Mutating an antibody Fv against a bacterial DUF5659 protein

The target is a bacterial DUF5659 domain-containing protein, or possibly one domain of it: MEKQNKNQIWRCGSFYTVAFLILHGFDLVGVEPSSNPKRSIFVLKDSPERQELLQAFNFAEENSQSVLVDFRRAVSVIKSLKEKLYQEK

The starting binder is an antibody Fv: VH: QVQLQQSGPRLVRPSQTLSLTCAISGDSITEEFANWSWIRQSPSRGLEWLGRTAYNDEPLNEYAVSVKSRITVNPDTSRNQFTLQLNSVTPEDTALYYCARSTRDLKGRALAYWGQGTLVTVSS VL: QSALTQPASVSGSPGQSITISCTGTSSDIGYSNSVTWYQQHPDKAPKVLLYYVDQRPSGVSSRFSGSKSGNTASLTISGLQAEDQADYHCSSRAKSGKIVFGGGTKLTVL

Co-folded model of the target and the binder:
């Protein structure tokens, strides 16, 4: 099991996955261009909870506690993330 | 249209590893919220879900308790496919094996797209 | 032994209605509405008939309907037709997140 350290980062090209992780306390470090010019790569500070959260996001049943979020928080996070995409262009 | 094409040997000897491949066209193994499953069917057991995989910038897996100690399901993003490996097979693993993709509708997560099926016989 | 219990066979005449039951536990059928019915004709892969208890995919006839009460889900086929002769499988998403299937029901149209 890989242990997190203060310099550990994780890259993810999936916008909504990133939003979900931010909702669960992940820190967005930056946004980078990808080989597909219509897509960006999000850079996050990694956390030991990543694997469990990705499992929930991809496999959990509708309405499972593990994937329920405050909708207003979700909207706020998504708007902030979109603003960062425009700023990092 | 999503299409799943299966391949792999149809005869496997006891104690060996059963290995099957499911190639995906009309979609990507990395598609958001997509889950890719292996299911088998036999007269004695009916349909039996074996496990699933997804790729979300890393592979993610979940397996049925009955096979958890022997199964591996891996996504292969470079070939747009996923594989089944079932170790230490016995004649009870003889079955018609299917791969499948979850529905695009998150409600219920039904298995909406199925491969053609591969009858695997485990016999000396 | 299948995790969900279905009758092994049911039969009906053209034009009649029939119902196929699928009984589980509070940890699967009774846990959530993630209940799916599959139709399987000979030598074919299963096809989704209903999902989320009663939702019909595009192209599935309104003759097929579903319901759930407690730990039992039901598939009803009205106006039975010869082409409805097939195997019918229910499935549920268990509390554990894993998929479980019923033993299947062979429907004969007489």
């Amino acid at each position: 099991m890989e242990k997190q350290n203060k310099n550990q980062i994780w890259r993810c090209g999936s916008f909504y996955t990133v939003a979900f992780l931010i909702l669960h306390g992940f820190d967005l470090v930056g946004v980078e261009p990808s080989s597909n010019p219509k897509r960006s790569i999000f850079v996050l500070k990694d956390s030991p909870e990543r694997q469990e959260l990705l499992q929930a996001f991809n496999f959990a049943e509708e309405n499972s506690q593990s994937v329920l979020v405050d909708f207003r928080r979700a909207v706020s996070v998504i708007k902030s993330l979109k603003e960062k995409l425009y700023q990092e262009k | 249209q999503v299409q799943l094409q299966q391949s792999g040997p149809r005869l496997v000897r006891p104690s060996q590893t059963l290995s099957l491949t499911c190639a995906i066209s009309g979609d990507s193994i990395t598609e958001e919220f997509a889950n890719w499953s292996w299911i088998r069917q036999s007269p004695s057991r009916g349909l039996e879900w074996l496990g699933r995989t997804a790729y979300n910038d890393e592979p993610l897996n979940e397996y049925a308790v009955s096979v958890k100690s022997r199964i591996t399901v891996n996504p292969d993003t470079s070939r747009n496919q996923f594989t089944l490996q079932l170790n230490s097979v016995t004649p009870e693993d003889t079955a018609l094996y299917y791969c499948a993709r979850s529905t695009r509708d998150l409600k219920g997560r039904a298995l909406a797209y199925w491969g053609q099926g591969t009858l695997v016989t485990v016999s000396s | 032994q299948s995790a969900l219990t279905q009758p092994a066979s049911v039969s009906g005449s053209p034009g009649q209605s029939i119902t196929i039951s699928c009984t589980g536990t509070s940890s699967d059928i009774g846990y959530s509405n993630s209940v799916t019915w599959y139709q399987q004709h000979p030598d074919k892969a299963p096809k989704v008939l209903l999902y989320y208890v009663d939702q019909r995919p595009s192209g599935v006839s309104s003759r097929f309907s579903g319901s759930k009460s407690g730990n039992t889900a039901s598939l009803t086929i009205s106006g039975l037709q010869a082409e409805d002769q097939a195997d019918y499988h229910c499935s549920s998403r268990a509390k554990s997140g894993k998929i479980v299937f019923g033993g299947g029901t062979k429907l004969t149209v007489l």

The site combines two stretches of the target. One runs from Trp10 to Thr17, through a strand and a short loop into a helix. The other is a helix carrying Arg50, Leu54, Gln55, Phe57, Asn58 and Phe59, followed by a loop with the acidic Glu61 and Glu62.

At the start, CDR-H2 makes most of the contacts. VH Asn35, Arg52, Ala54, Leu60 and the framework residue VH Glu62 gather around target Phe59, while VL Ser32 reaches target Glu61. Numbering is sequential along each chain, with binder residues marked VH or VL.

All structures and outcomes here are computed, so any change in binding is a prediction rather than a measurement. Each round mutates the template, the best design up to that point, and is compared with it.

1. VH E32R, in CDR-H1, ranks worse than the starting design. The glutamate rests against target Tyr16, and arginine replaces it with a longer side chain of opposite charge. The variant cannot be placed on the target with confidence, so there are no new contacts to show whether size or charge is the problem.

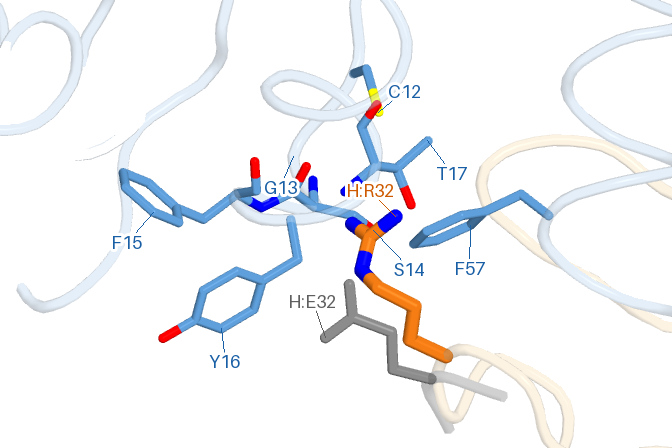
VH E32R laid onto the template's pose near target Tyr16, Thr17 and Phe57, with the old side chain gray, the new one orange and the target's residues blue. Dashes in these pictures mark polar contacts in a single prediction; the text counts only contacts that most of the models share.

2. VH E58T, in CDR-H2, leaves the ranking about where it was. The glutamate forms a salt bridge with target Arg50 and lies against Leu54, whereas threonine only grazes target Trp10 and Leu54. Nearby, VH Asn56 gains a hydrogen bond to target Ser14, which may offset the lost charge pair. The template keeps its glutamate.

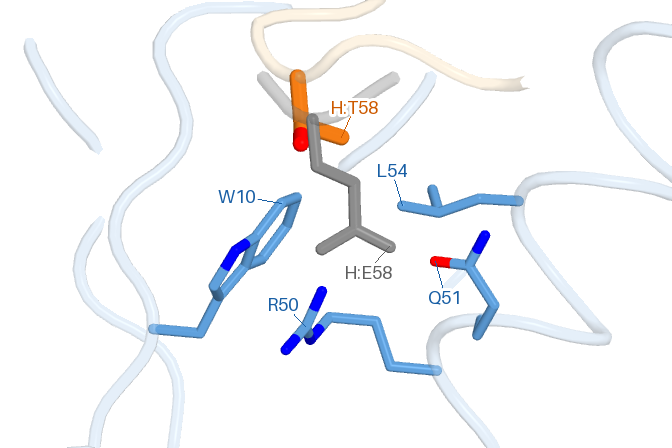
VH E58T beside target Trp10, Arg50, Gln51 and Leu54.

3. VH T53W and VH P59N, made together in CDR-H2, are disfavored by the calculation. The threonine has only a glancing contact with target Phe59, as does the proline with target Gln51, and no reliable complex emerges for the variant. A bulky indole or the loss of proline's backbone restraint could reshape the loop, but the two effects cannot be separated.

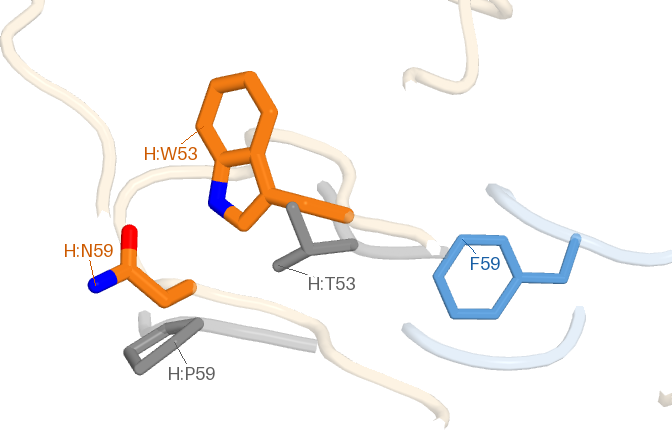
VH T53W and VH P59N, with target Phe59.

4. For VL S32Y, in CDR-L1, the predicted effect is neutral. Serine donates a hydrogen bond to target Glu61, while tyrosine, whose hydroxyl sits much farther from the backbone, merely brushes target Glu61 and Ser64. The contacts do not explain why losing the bond costs so little. The starting design remains the template.

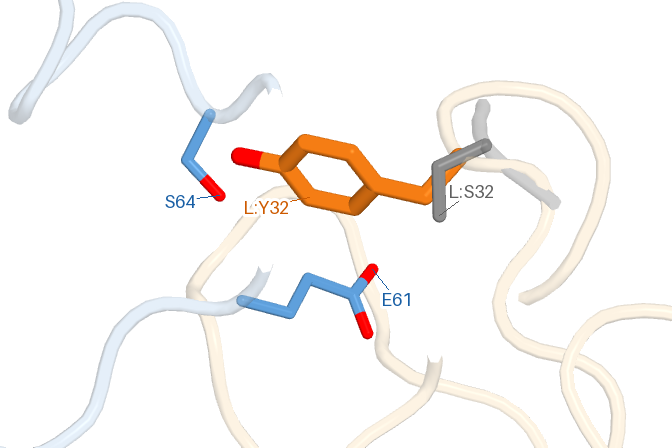
VL S32Y near target Glu61 and Ser64, with the old binder laid onto the new pose.

5. VH K107P, in CDR-H3, ranks better and becomes the template. The lysine hardly reaches target Glu62, and proline makes no lasting contact at all. The gains appear elsewhere: VH Glu32 now hydrogen-bonds to target Thr17, VH Arg52 to the backbone of target Phe59, and VH Arg104 to the backbone of target Phe57, although VH Asn56 loses its packing against target Asn58. The benefit is probably indirect, with removal of the lysine letting the loops settle differently.

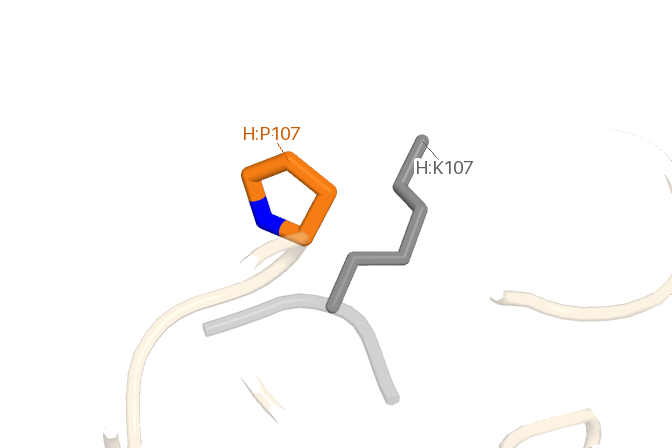
VH K107P, with the old binder laid onto the new pose and no target residue close enough to draw.

6. The pair VL N33Y, in CDR-L1, and VL Y52R, in CDR-L2, has a negative predicted effect. Locally, both look reasonable. VL position 33 trades a faint contact with target Glu62 for a backbone hydrogen bond to target Glu61, and the arginine forms a salt bridge with target Glu62 where tyrosine offered a hydrogen bond and packing. However, VL Tyr31 and Ser32 stop packing against target Glu61, and VL Tyr31 loses its bond to the backbone of target Ser64. Those losses may outweigh the gains, and neither mutation is kept.

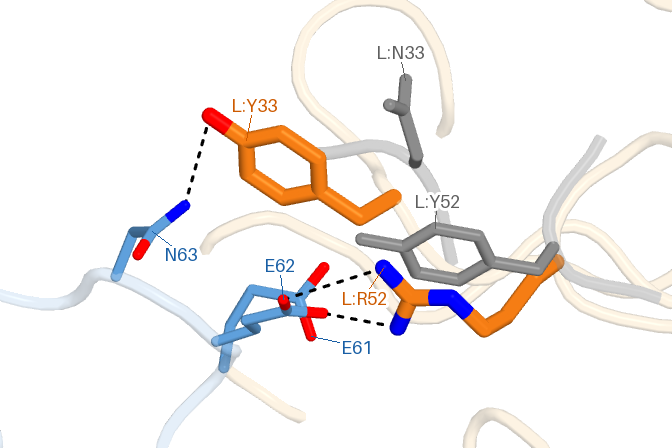
VL Y52R and VL N33Y beside target Glu61, Glu62 and Asn63.

7. The calculation favors VH D57S, in CDR-H2, and it is carried forward. Aspartate sits against target Cys12 and hydrogen-bonds to the backbone of target Gly13, whereas serine leans on target Trp10. Next door, VH Asn56 recovers its packing against target Asn58 and adds a hydrogen bond to it. A small, neutral side chain plausibly fits more easily beside this strand, since a carboxylate is costly to strip of water.

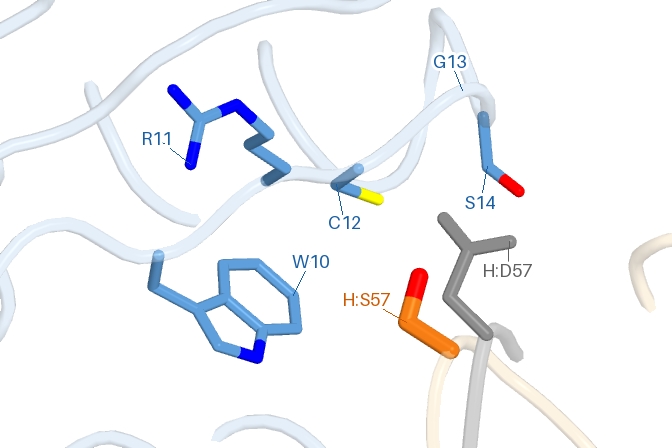
VH D57S along the target stretch from Trp10 to Ser14.

8. Combining VH E58D with VL S32N gives a design that ranks worse. The shorter aspartate keeps the salt bridge to target Arg50 and the contact with Leu54, and adds a hydrogen bond to target Trp10. The asparagine still touches target Glu61 but lacks serine's hydrogen bond to it and its contact with target Glu62. VH Asn56 also lets go of target Asn58, and VL Tyr31 of the target Ser64 backbone. Even conservative mutations can unsettle their neighbors, though either could be responsible here.

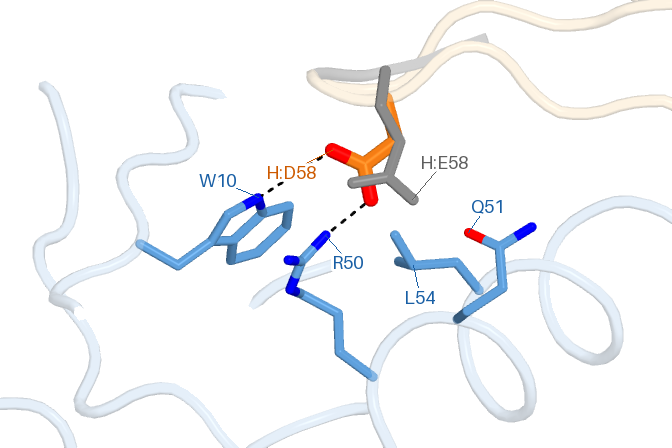
VH E58D among target Trp10, Arg50, Gln51 and Leu54.

9. VH A54S with VH E58A is strongly disfavored by the calculation. In the template, VH Ala54 sits against target Phe59 and VH Glu58 pairs with target Arg50; the variant has no trustworthy pose. It puts a hydroxyl at a nonpolar contact and removes a salt bridge at once. Since losing that bridge is tolerated in round 2, suspicion leans toward the serine, but this pair cannot prove it.

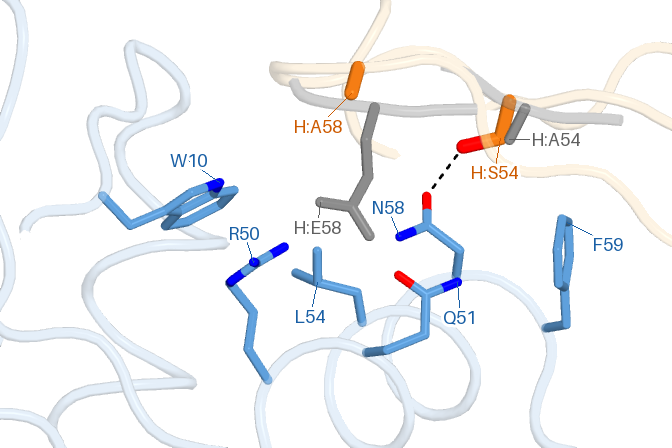
VH A54S and VH E58A, with target Arg50, Leu54, Asn58 and Phe59.

10. VL S32A, together with VL G97F in CDR-L3, ranks far worse. Phenylalanine reaches target Ala60, where glycine only skimmed target Phe59 and Glu61. Alanine, however, cannot make serine's hydrogen bond to target Glu61 and gives up most of its packing. Target Glu61 also loses its bond from VL Ser34 and its salt bridge with VH Arg109, which turns to the backbone of target Asn58, while VL Tyr31 releases target Ser64. Stripping partners from the glutamate is a likely cost, whichever mutation drives it.

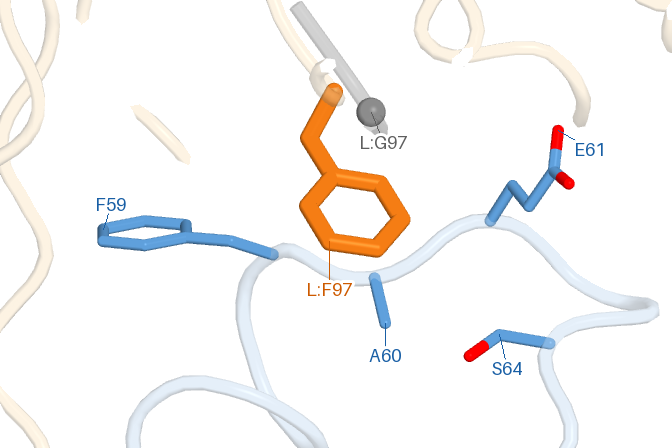
VL G97F near target Phe59, Ala60, Glu61 and Ser64.

11. The predicted effect of VH A54W alone is strongly negative. Alanine's methyl group meets target Phe59 in a spot shared with several other VH side chains. With tryptophan there, the calculation finds no dependable arrangement of the complex. The simplest inference is that the indole takes up room the target's ring needs.

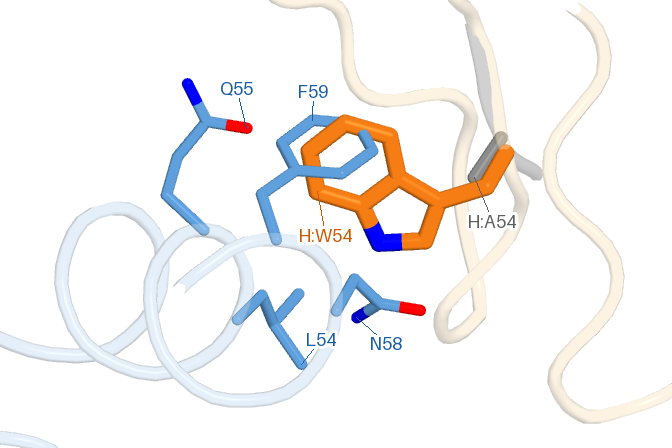
VH A54W laid onto the template's pose, with target Leu54, Gln55, Asn58 and Phe59.

12. VH A54K plus VL Y31T ranks far worse than the template. Lysine does lie against target Asn58 and Phe59, but brings length and charge to a place that held a methyl group. Threonine keeps neither the tyrosine's contact with target Glu61 nor its bond to the target Ser64 backbone. The bonds from VH Glu32 to target Thr17 and from VL Ser32 to target Glu61 also go, along with VH Asn56's packing against target Asn58. Both chains suffer, so the blame cannot be assigned to one mutation.

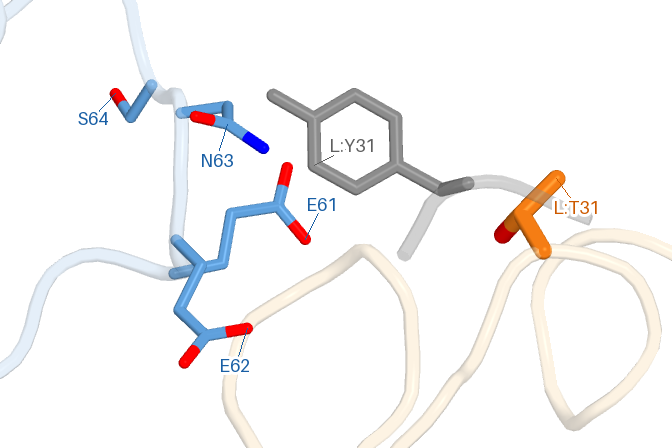
VL Y31T beside the target loop from Glu61 to Ser64.

13. VH T53A and VL R93E together are neither favored nor disfavored. Alanine, like threonine, scarcely meets target Phe59. In CDR-L3, the new glutamate keeps arginine's contact with target Glu61 and bonds to the backbone of target Glu62, but sits close to that residue's negative charge. VH Glu32 gains contacts with target Tyr16, and VH Arg109 swaps its salt bridge to target Glu61 for a bond to the target Phe59 backbone. Meanwhile VL Tyr31 and Ser32 lose their hydrogen bonds. Gains and losses seem to cancel, and the template stands.

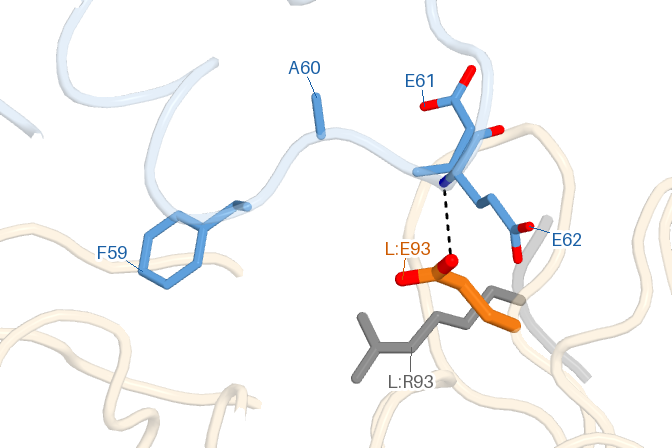
VL R93E with target Phe59, Ala60, Glu61 and Glu62.

14. VH P107N ranks about level with the template, so proline stays. Asparagine brushes target Glu62, where proline had no steady contact. VH Glu32 gains a bond to target Ser14, VH Leu106 meets target Phe57, and VH Arg109 leaves target Glu61 for the backbone of target Asn58. Because asparagine does about as well, the gain in round 5 probably owes more to removing lysine than to proline's rigidity.

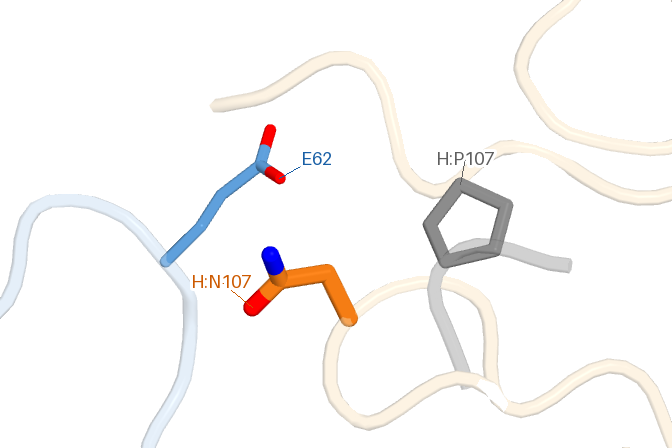
VH P107N near target Glu62.

15. VL G97S makes no appreciable predicted difference and is not kept. Serine rests on target Ala60, replacing glycine's marginal contacts with target Phe59 and Glu61, and the other contacts hold. There appears to be room for a small side chain here, but little reward for it.

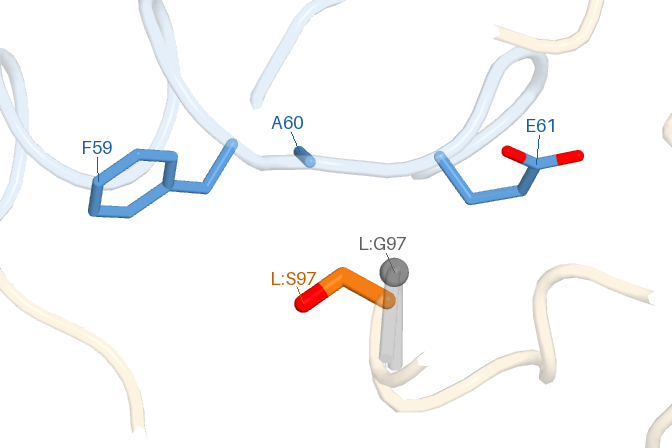
VL G97S beside target Phe59, Ala60 and Glu61.

16. VH N56D with VL R93S has a positive predicted effect, and both enter the template. Aspartate preserves asparagine's hydrogen bonds and packing with target Thr17 and Asn58 and adds a bond to target Ser14. A carboxylate may suit these hydroxyls near the start of a helix. Serine hydrogen-bonds to target Glu61, which arginine only lay against. VH Arg109 gives up its salt bridge with that glutamate to settle against target Phe59 and bond to the backbone of target Asn58 and Ala60, while VH Glu32 loses its bond to target Thr17. The credit belongs to the pair.

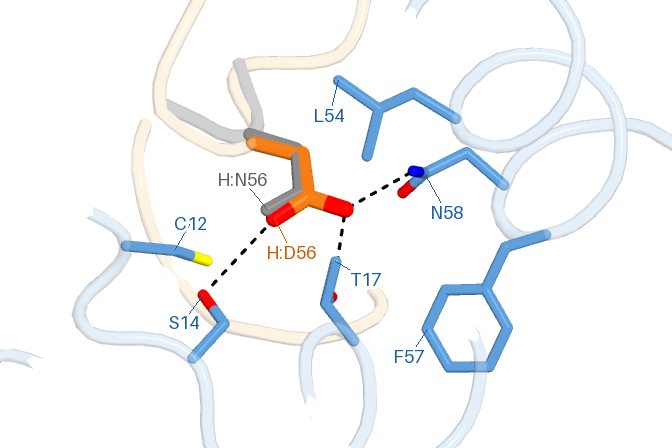
VH N56D among target Ser14, Thr17 and Asn58.

The best design comes from round 16 and carries VH N56D, D57S and K107P with VL R93S. It ranks far better than the start, and its interface is predicted with confidence.

Its sequence is: VH: QVQLQQSGPRLVRPSQTLSLTCAISGDSITEEFANWSWIRQSPSRGLEWLGRTAYDSEPLNEYAVSVKSRITVNPDTSRNQFTLQLNSVTPEDTALYYCARSTRDLPGRALAYWGQGTLVTVSS VL: QSALTQPASVSGSPGQSITISCTGTSSDIGYSNSVTWYQQHPDKAPKVLLYYVDQRPSGVSSRFSGSKSGNTASLTISGLQAEDQADYHCSSSAKSGKIVFGGGTKLTVL

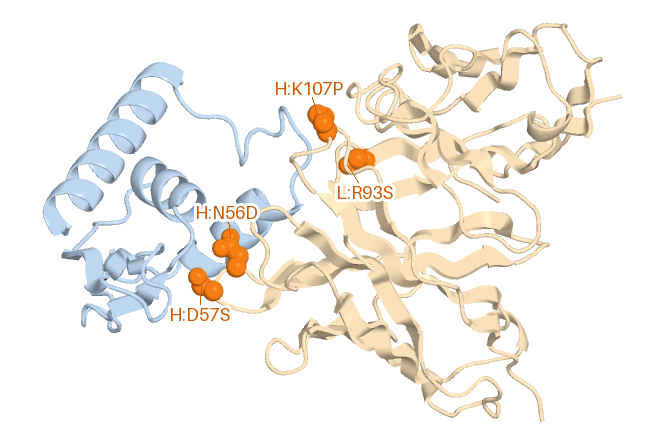
The whole final complex, with the target pale blue, the binder pale orange and the side chains that differ from the start as orange spheres.

So what does this target want? The predictions favor a close fit around target Phe59, supplied by VH Asn35, Arg52, Ala54, Leu60, Glu62 and Arg109. VH position 54 is best left as alanine: tryptophan alone ranks far worse, as do the pairs containing serine or lysine. Toward target Trp10 through Thr17, the favored design has a small, neutral serine at VH 57 and a hydrogen-bond acceptor, aspartate, at VH 56. VH Glu58 pairs with target Arg50, though threonine is tolerated there. At VH 107, proline or asparagine is preferable to lysine.

On the target's acidic loop, the predictions favor neutral hydrogen-bond donors: VL Ser32, Ser34 and Ser93 for target Glu61, VL Tyr52 for target Glu62, and VL Tyr31 for the backbone just beyond. They argue against bulk at VH 54, arginine at VH 32, and combinations that break up this polar network, even when they offer a new salt bridge in return.